# A nanobody against RQC P-site tRNA stabilizing factor, edit by edit

A tryptophan, the only one in the target sequence, sat on a strand of the RQC P-site tRNA stabilizing factor and offered its broad ring to a nanobody. The structures and outcomes described here were all computed, so they are plausible estimates rather than measurements.

Target: MRLDKYLKVSRLVKRRTVAKELCDAGQVWVNGHLAKAATEVEVGDRIELHTPRGPVTVEVTAVREHVPAVEADSLYRRL

Starting nanobody: QLQLVESGGGLVQPGGSLRLSCEASGFTVSNSVMGWYRQAPGKQRELVAYISANGITFYADSVKGRFTISRDNAKNTVYLQMNSLRPEDTAIYYCAKILPGDRPRGNNYWGKGTPVTVSS

Here is the predicted structure of the unmutated complex.
């Protein structure tokens, strides 16, 4: 799954367009490397979001396309 | 032609300070993801700090609170202010234009590096 889509489906980011903007600005890192919006996300990946409020780091525990908001936090483990 | 030139490294005592400079040519630092990496003998090159294209800064945990990355867009230059230096900060420090890349390969543009030694 594309990183920008994963960030939106997991509700880590509110909108897919915002997820893309964060990637383009250099604020999203996957497994210690700067990521693109199109970066492929897999179970076990470590994603770091670097925001003005500080870093948010998660481990991907599942990749699913259609997830209700109440289940979205099951897609990752906060680190 | 894209170039990055680091300066400001040297020998300093523990608890001391250094300011590293990175002058860029061939591109504009204000529109780029810029960072500082370091490599100690026998270790892999590691990210120390970066500044996003939006000017948001981030630091490795080992340097947080001691190091400050900044940029001067008029001089097309990135700085690393290093305070409260420790012997474990001893490394060659590299300026980078950071690009997205695959895990086993980086696409970054690198400077030559500037050595920093922290020793009594």
């Amino acid at each position: 799954m594309r990183l920008d889509k994963y960030l939106k489906v997991s509700r880590l980011v509110k909108r897919r367009t915002v997820a893309k903007e964060l990637c383009d600005a250099g604020q999203v890192w996957v497994n210690g490397h700067l990521a693109k919006a199109a970066t492929e996300v897999e179970v076990g990946d470590r994603i770091e979001l670097h925001t003005p409020r500080g870093p948010v780091t998660v481990e991907v525990t599942a990749v699913r396309e259609h997830v209700p908001a109440v289940e979205a936090d099951s897609l990752y483990r906060r680190l | 032609q894209l170039q990055l030139v680091e300066s400001g490294g040297g020998l300093v005592q523990p608890g001391g300070s250094l300011r590293l400079s990175c002058e860029a040519s061939g591109f504009t630092v204000s529109n780029s993801v810029m960072g500082w990496y370091r490599q100690a003998p026998g270790k892999q090159r590691e990210l120390v700090a970066y500044i996003s294209a939006n000017g948001i800064t981030f630091y490795a945990d080992s340097v947080k609170g001691r190091f400050t990355i900044s940029r001067d867009n008029a001089k097309n230059t990135v700085y690393l202010q290093m305070n409260s230096l420790r012997p474990e900060d001893t490394a060659i420090y590299y300026c980078a234009k950071i690009l997205p890349g695959d895990r086993p390969r980086g696409n970054n543009y690198w400077g030559k590096g500037t050595p920093v030694t922290v020793s009594s």

With each chain numbered sequentially, that tryptophan was Trp29, and the binder met it with framework Leu47, CDR2 Tyr50 and CDR3 Ile98. Each step edited the incumbent, the best binder so far.

## Step 1: V33N/I98Q/L99I

The binder's Val33, in CDR1, rested against target Leu34. In CDR3, Ile98 touched target Trp29 and Leu34, while Leu99 only grazed Leu34. The V33N/I98Q/L99I change seemed to hurt predicted binding badly.

The variant could not be placed reliably on the target. Polar amides probably suited this greasy patch poorly, though no edit was tested alone.

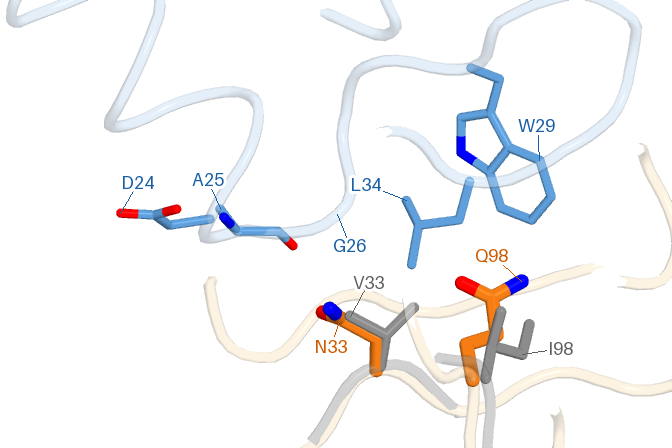
I98Q and V33N overlaid on the earlier pose near target Trp29 and Leu34, with old side chains gray, new ones orange and target residues blue. In every panel, a dashed line is a polar contact in that particular model; a bond that most other predictions lack is treated as absent in the text.

## Step 2: P100D

Pro100, in the binder's CDR3, lay against target Leu34 and Lys36. Against the incumbent, the P100D variant lost heavily on predicted affinity.

No trustworthy complex emerged. Aspartate might have paired with the lysine, but losing proline's nonpolar ring and backbone restraint apparently mattered more.

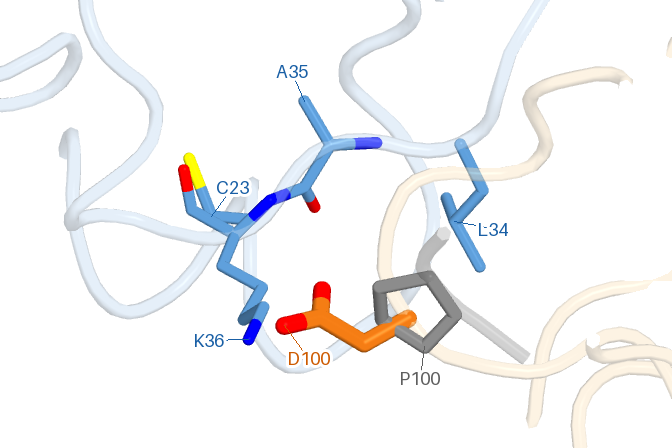
P100D overlaid on the earlier pose beside target Leu34, Ala35 and Lys36.

## Step 3: I56F

The binder's Ile56, in CDR2, touched target Pro52. After I56F, the binder showed a large gain in predicted affinity and became the incumbent.

Phe56 kept Pro52 and also reached target Gln27, His50 and Thr51, suggesting that the flat ring covered surface isoleucine could not. Binder Tyr50 settled against target Gly26 but lost its hydrogen bond to Trp29. Binder Val33 also left target Leu34, and binder Ala53 lost its backbone bond to target Ala25.

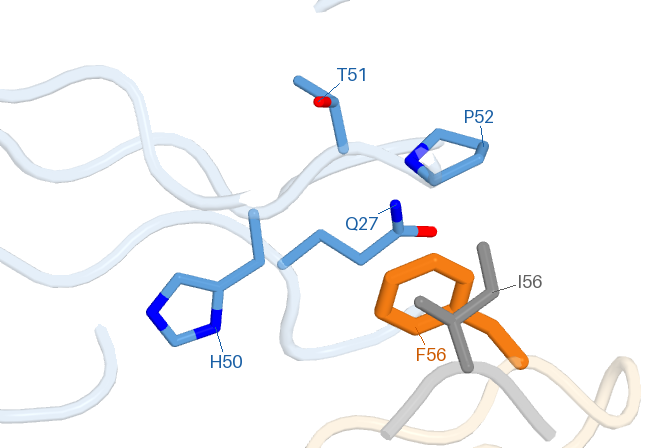
I56F among target Gln27, His50, Thr51 and Pro52.

## Step 4: Y50N/S52Y/I98D

Binder Tyr50 lay against target Gly26, Trp29 and His50, hydrogen bonding to His50 and the Gly26 backbone. Its CDR2 neighbor Ser52 touched target Ala25, and Ile98 spanned target Trp29 and Leu34. The Y50N/S52Y/I98D change appeared to do severe harm to modelled binding.

The pose became uncertain. Replacing the ring and hydrocarbon beside Trp29 with small polar groups was a likely cause, though bulk at position 52 may have contributed.

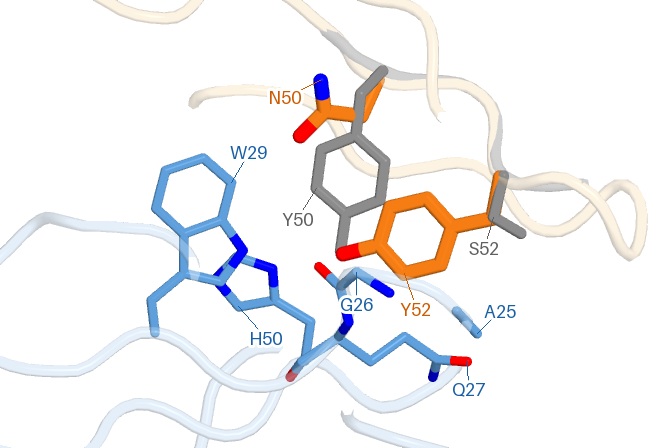
Y50N and S52Y overlaid on the earlier pose near target Ala25, Gly26, Trp29 and His50.

## Step 5: F58I/L99V/G101Y

The binder's Phe58, in CDR2, contacted target His50 and Pro55. In CDR3, Leu99 brushed target Leu34, and Gly101 bonded to that leucine backbone to backbone. Against the incumbent, the F58I/L99V/G101Y variant lost on computed affinity.

Ile58 kept His50 but let go of Pro55, Val99 stayed peripheral, and Tyr101 retained the backbone bond while touching target His33. The smaller residue at 58 may have been the cost, but contacts also shifted at binder positions 33, 50 and 52, leaving the cause unclear.

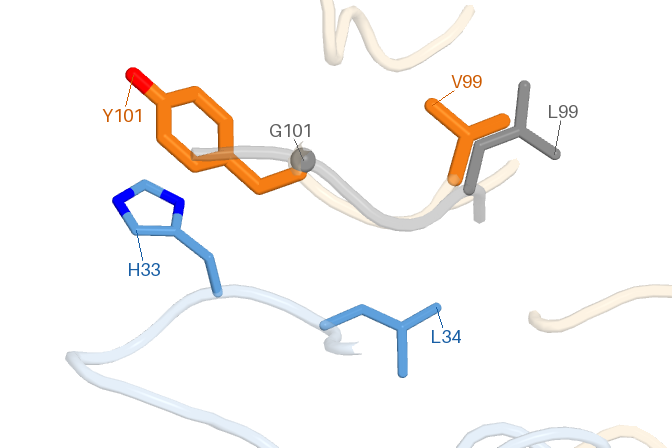
G101Y and L99V beside target His33 and Leu34.

## Step 6: F56L

Binder Phe56 covered target Gln27, His50, Thr51 and Pro52. After F56L, the binder showed a loss in predicted affinity relative to the incumbent.

Leu56 held all of these except His50, and new hydrogen bonds elsewhere, to target Trp29 and Gln27, evidently did not compensate. Both leucine and isoleucine missed His50 and trailed phenylalanine, which suggested that the ring's reach mattered.

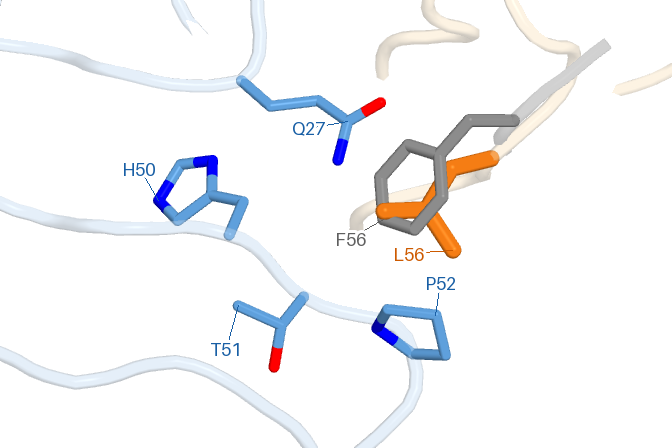
F56L with target Gln27, His50, Thr51 and Pro52.

## Step 7: Y50Q/D102S

Binder Tyr50 sat among target Gly26, Trp29 and His50, whereas Asp102 in CDR3 only skimmed target His33. The Y50Q/D102S change seemed to weaken predicted binding sharply.

No dependable binding arrangement was found. Glutamine can form hydrogen bonds but has no aromatic face, making Y50Q the likelier culprit, although the edits were not separated.

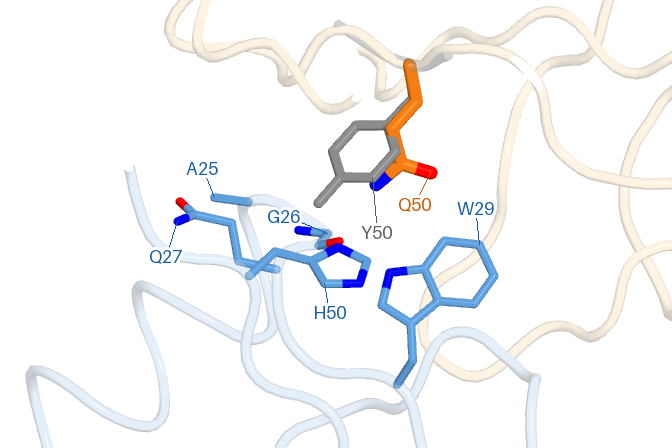
Y50Q overlaid on the earlier pose near target Gly26, Trp29 and His50.

## Step 8: S52V/F56L/P100E

On the binder, Ser52 met target Ala25, Phe56 covered the patch around target Pro52, and Pro100 leaned on target Leu34 and Lys36. Against the incumbent, the S52V/F56L/P100E variant fell far behind on predicted affinity.

Its placement was too uncertain to read contacts from. F56L had already hurt alone, and P100E resembled the damaging P100D, so both plausibly contributed.

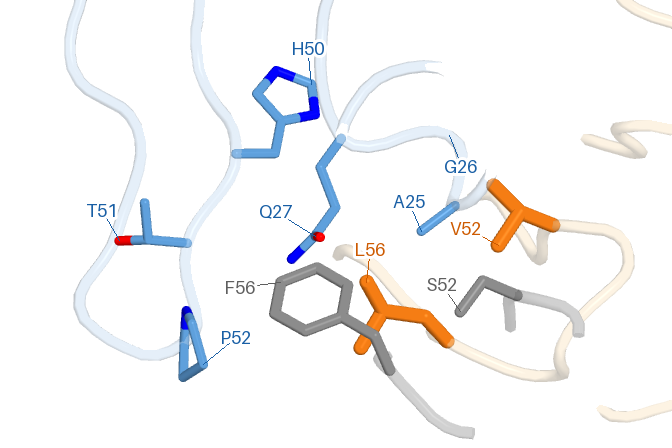
F56L and S52V with target Ala25, Gln27, His50 and Pro52.

## Step 9: F56L/F58I/P100I

The binder's Phe56 and Phe58 both touched target His50, while Pro100 met target Leu34 and Lys36. After F56L/F58I/P100I, the binder showed a steep drop in computed affinity.

The complex could not be modelled with confidence. Every replacement was hydrophobic, so greasiness alone seemed insufficient without suitable shape.

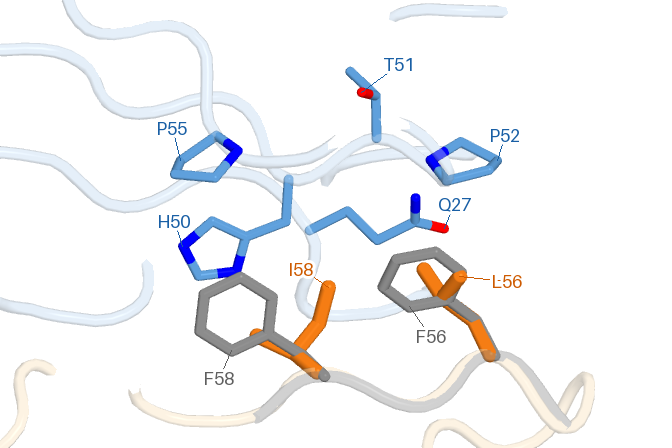
F56L and F58I overlaid on the earlier pose near target His50, Pro52 and Pro55.

## Step 10: R103F

Arg103, in the binder's CDR3, used its backbone to hydrogen bond with target His33. The R103F change seemed to hurt predicted binding.

Phe103 rested against His33, but the hydrogen bond was gone. The ring contact was apparently a poor trade for that bond or for arginine's charge.

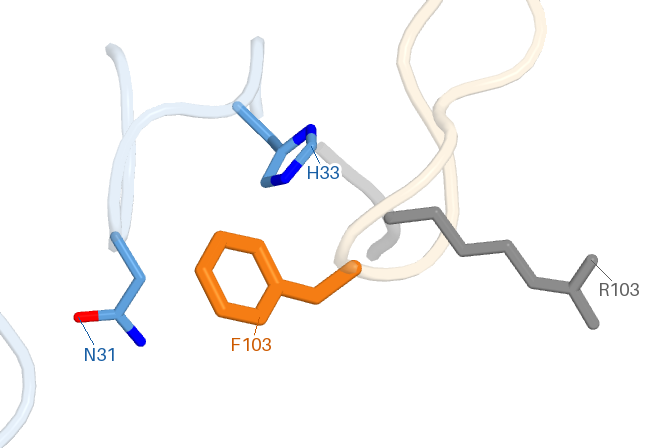
R103F beside target Asn31 and His33.

## Step 11: P100T

This edit put threonine where binder Pro100 touched target Leu34 and Lys36. Against the incumbent, the P100T variant lost by a wide margin on predicted affinity.

Thr100 touched the same residues, so the contacts did not explain the loss. One possibility was that proline held CDR3 in a shape suited to the target.

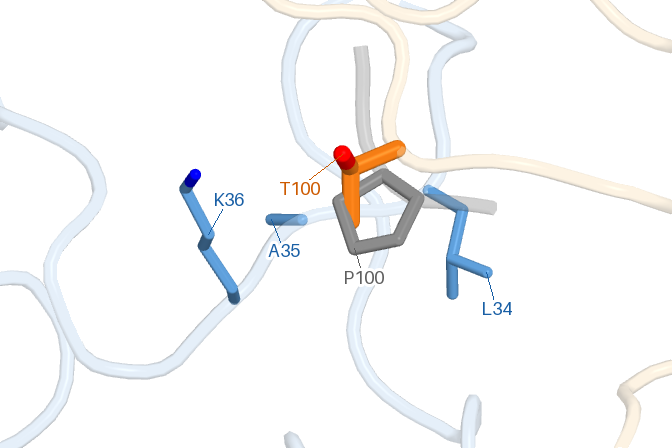
P100T beside target Leu34, Ala35 and Lys36.

## Step 12: Y50I/F58L/P100F

The binder's Tyr50 engaged target Gly26, Trp29 and His50, its Phe58 met His50 and Pro55, and its Pro100 met Leu34 and Lys36. After Y50I/F58L/P100F, modelled affinity fell far below the incumbent's.

There was no credible pose to inspect. Stripping aromatic rings from CDR2 and the proline from CDR3 may have disrupted both loops' fit.

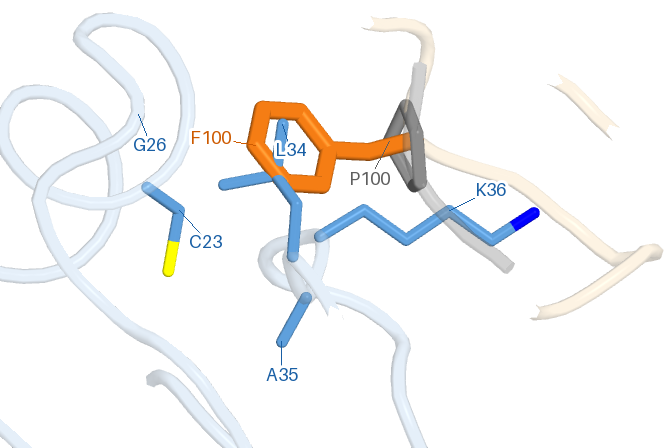
P100F overlaid on the earlier pose near target Gly26, Leu34 and Lys36.

## Step 13: V33I/P104G

Binder Val33 now only brushed target Ala25 and Gly26, and Pro104 in CDR3 lay against target His33. The V33I/P104G change seemed to help predicted binding, and both edits were carried forward.

Ile33 added light contact with target Asp24 and Leu34, Gly104 hydrogen bonded through its backbone to His33, and binder Arg103 came against target Glu42. Glycine may have let the loop settle differently, though the larger residue at 33 could also have helped.

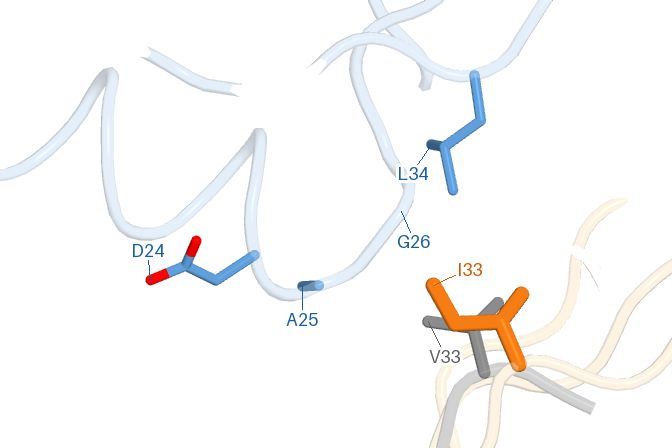
V33I near target Asp24, Ala25, Gly26 and Leu34.

## Step 14: Y50R

Binder Tyr50 still pressed against target Trp29 and hydrogen bonded to target Gly26 and His50. Against the new incumbent, the Y50R variant lost badly on computed affinity.

It could not be positioned convincingly. This edit isolated position 50, and suggested that a long, charged side chain could not stand in for a rigid ring tipped with a hydroxyl.

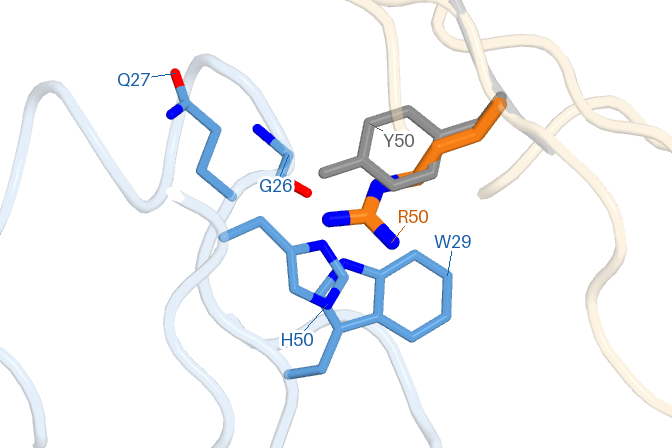
Y50R overlaid on the earlier pose near target Gly26, Gln27, Trp29 and His50.

## Step 15: G101S

Binder Gly101 shared a backbone hydrogen bond with target Leu34. After G101S, the binder showed rough parity in predicted affinity with the incumbent, which kept its place.

Ser101 made the same bond, as Tyr101 had earlier. A contact between main chains presumably cared little about a small added side chain.

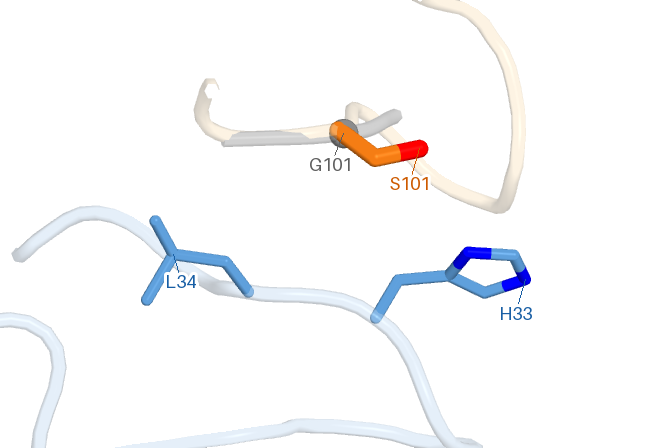
G101S beside target His33 and Leu34.

## Step 16: R103F

In this incumbent, binder Arg103 formed salt bridges with target Glu42 and Asp45 and hydrogen bonded to the backbone of target Glu40. The R103F change appeared to hurt predicted binding severely.

No reliable pose remained. The same edit had cost less in step 10, probably because arginine had since acquired acidic partners that an uncharged ring could not satisfy.

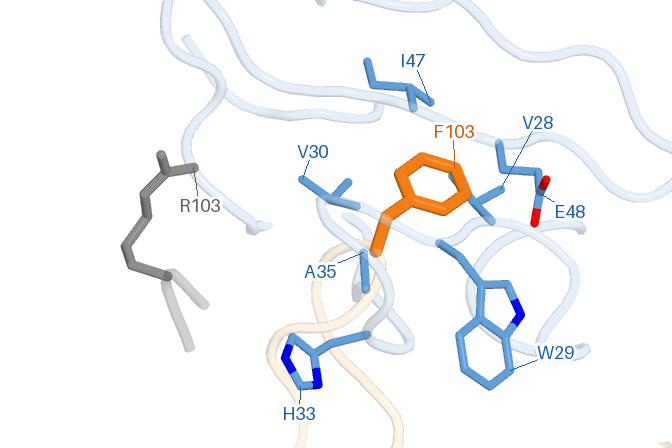
R103F overlaid on the earlier pose near target Trp29, Val30 and His33.

## Step 17: S52N/L99M/G104Y

On the binder, Ser52 touched target Ala25, Leu99 grazed target Leu34, and the Gly104 backbone bonded to target His33. Against the incumbent, the S52N/L99M/G104Y variant won on predicted affinity and replaced it.

Asn52 hydrogen bonded to the Ala25 backbone, while Met99 remained marginal. Tyr104 gave up the His33 bond and only skimmed target His33 and Glu42, but the backbone of binder Arg103 gained a bond to target Asn31. The new hydrogen bonds plausibly helped, though no single edit could be credited.

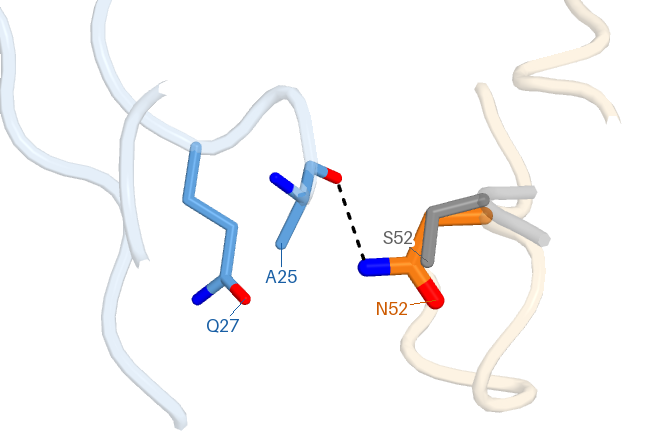
S52N beside target Ala25 and Gln27.

## The final design

The overall best carried V33I/S52N/I56F/L99M/P104Y. Its predicted binding was far better than the start's, and its interface was modelled with confidence.

Final nanobody: QLQLVESGGGLVQPGGSLRLSCEASGFTVSNSIMGWYRQAPGKQRELVAYINANGFTFYADSVKGRFTISRDNAKNTVYLQMNSLRPEDTAIYYCAKIMPGDRYRGNNYWGKGTPVTVSS

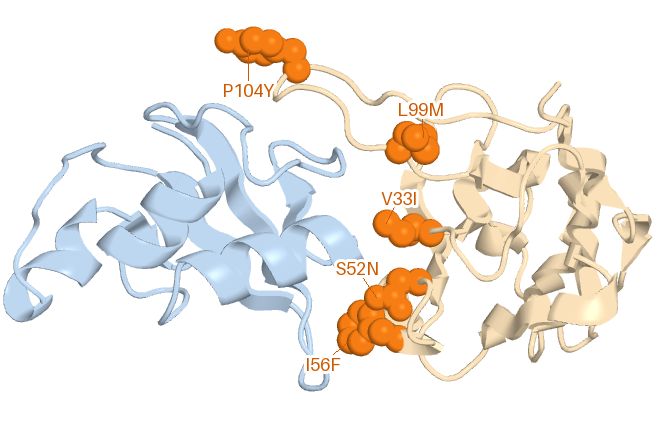
The final complex, with the target pale blue, the binder pale orange and side chains that differ from the start as orange spheres.

## What this target wanted from a binder

The predictions favored an aromatic CDR2 around target His50. Binder Tyr50 combined ring contact at target Trp29 with hydrogen bonding, and Phe56 outperformed both isoleucine and leucine. Phe58 belonged to the same cluster, although it was never edited alone.

Around target Trp29 and Leu34, the preferred designs kept nonpolar Ile98 and, on firmer evidence, Pro100. Further along CDR3, they favored positively charged Arg103 facing target Glu42 and Asp45. Position 101 worked through its backbone and tolerated serine, while Ile33, Asn52, Met99 and Tyr104 were supported only in combination.

The predictions argued against replacing Tyr50 or Pro100, trading the CDR2 rings for aliphatic side chains, or putting phenylalanine at 103. More tentatively, they also disfavored polar residues at 98.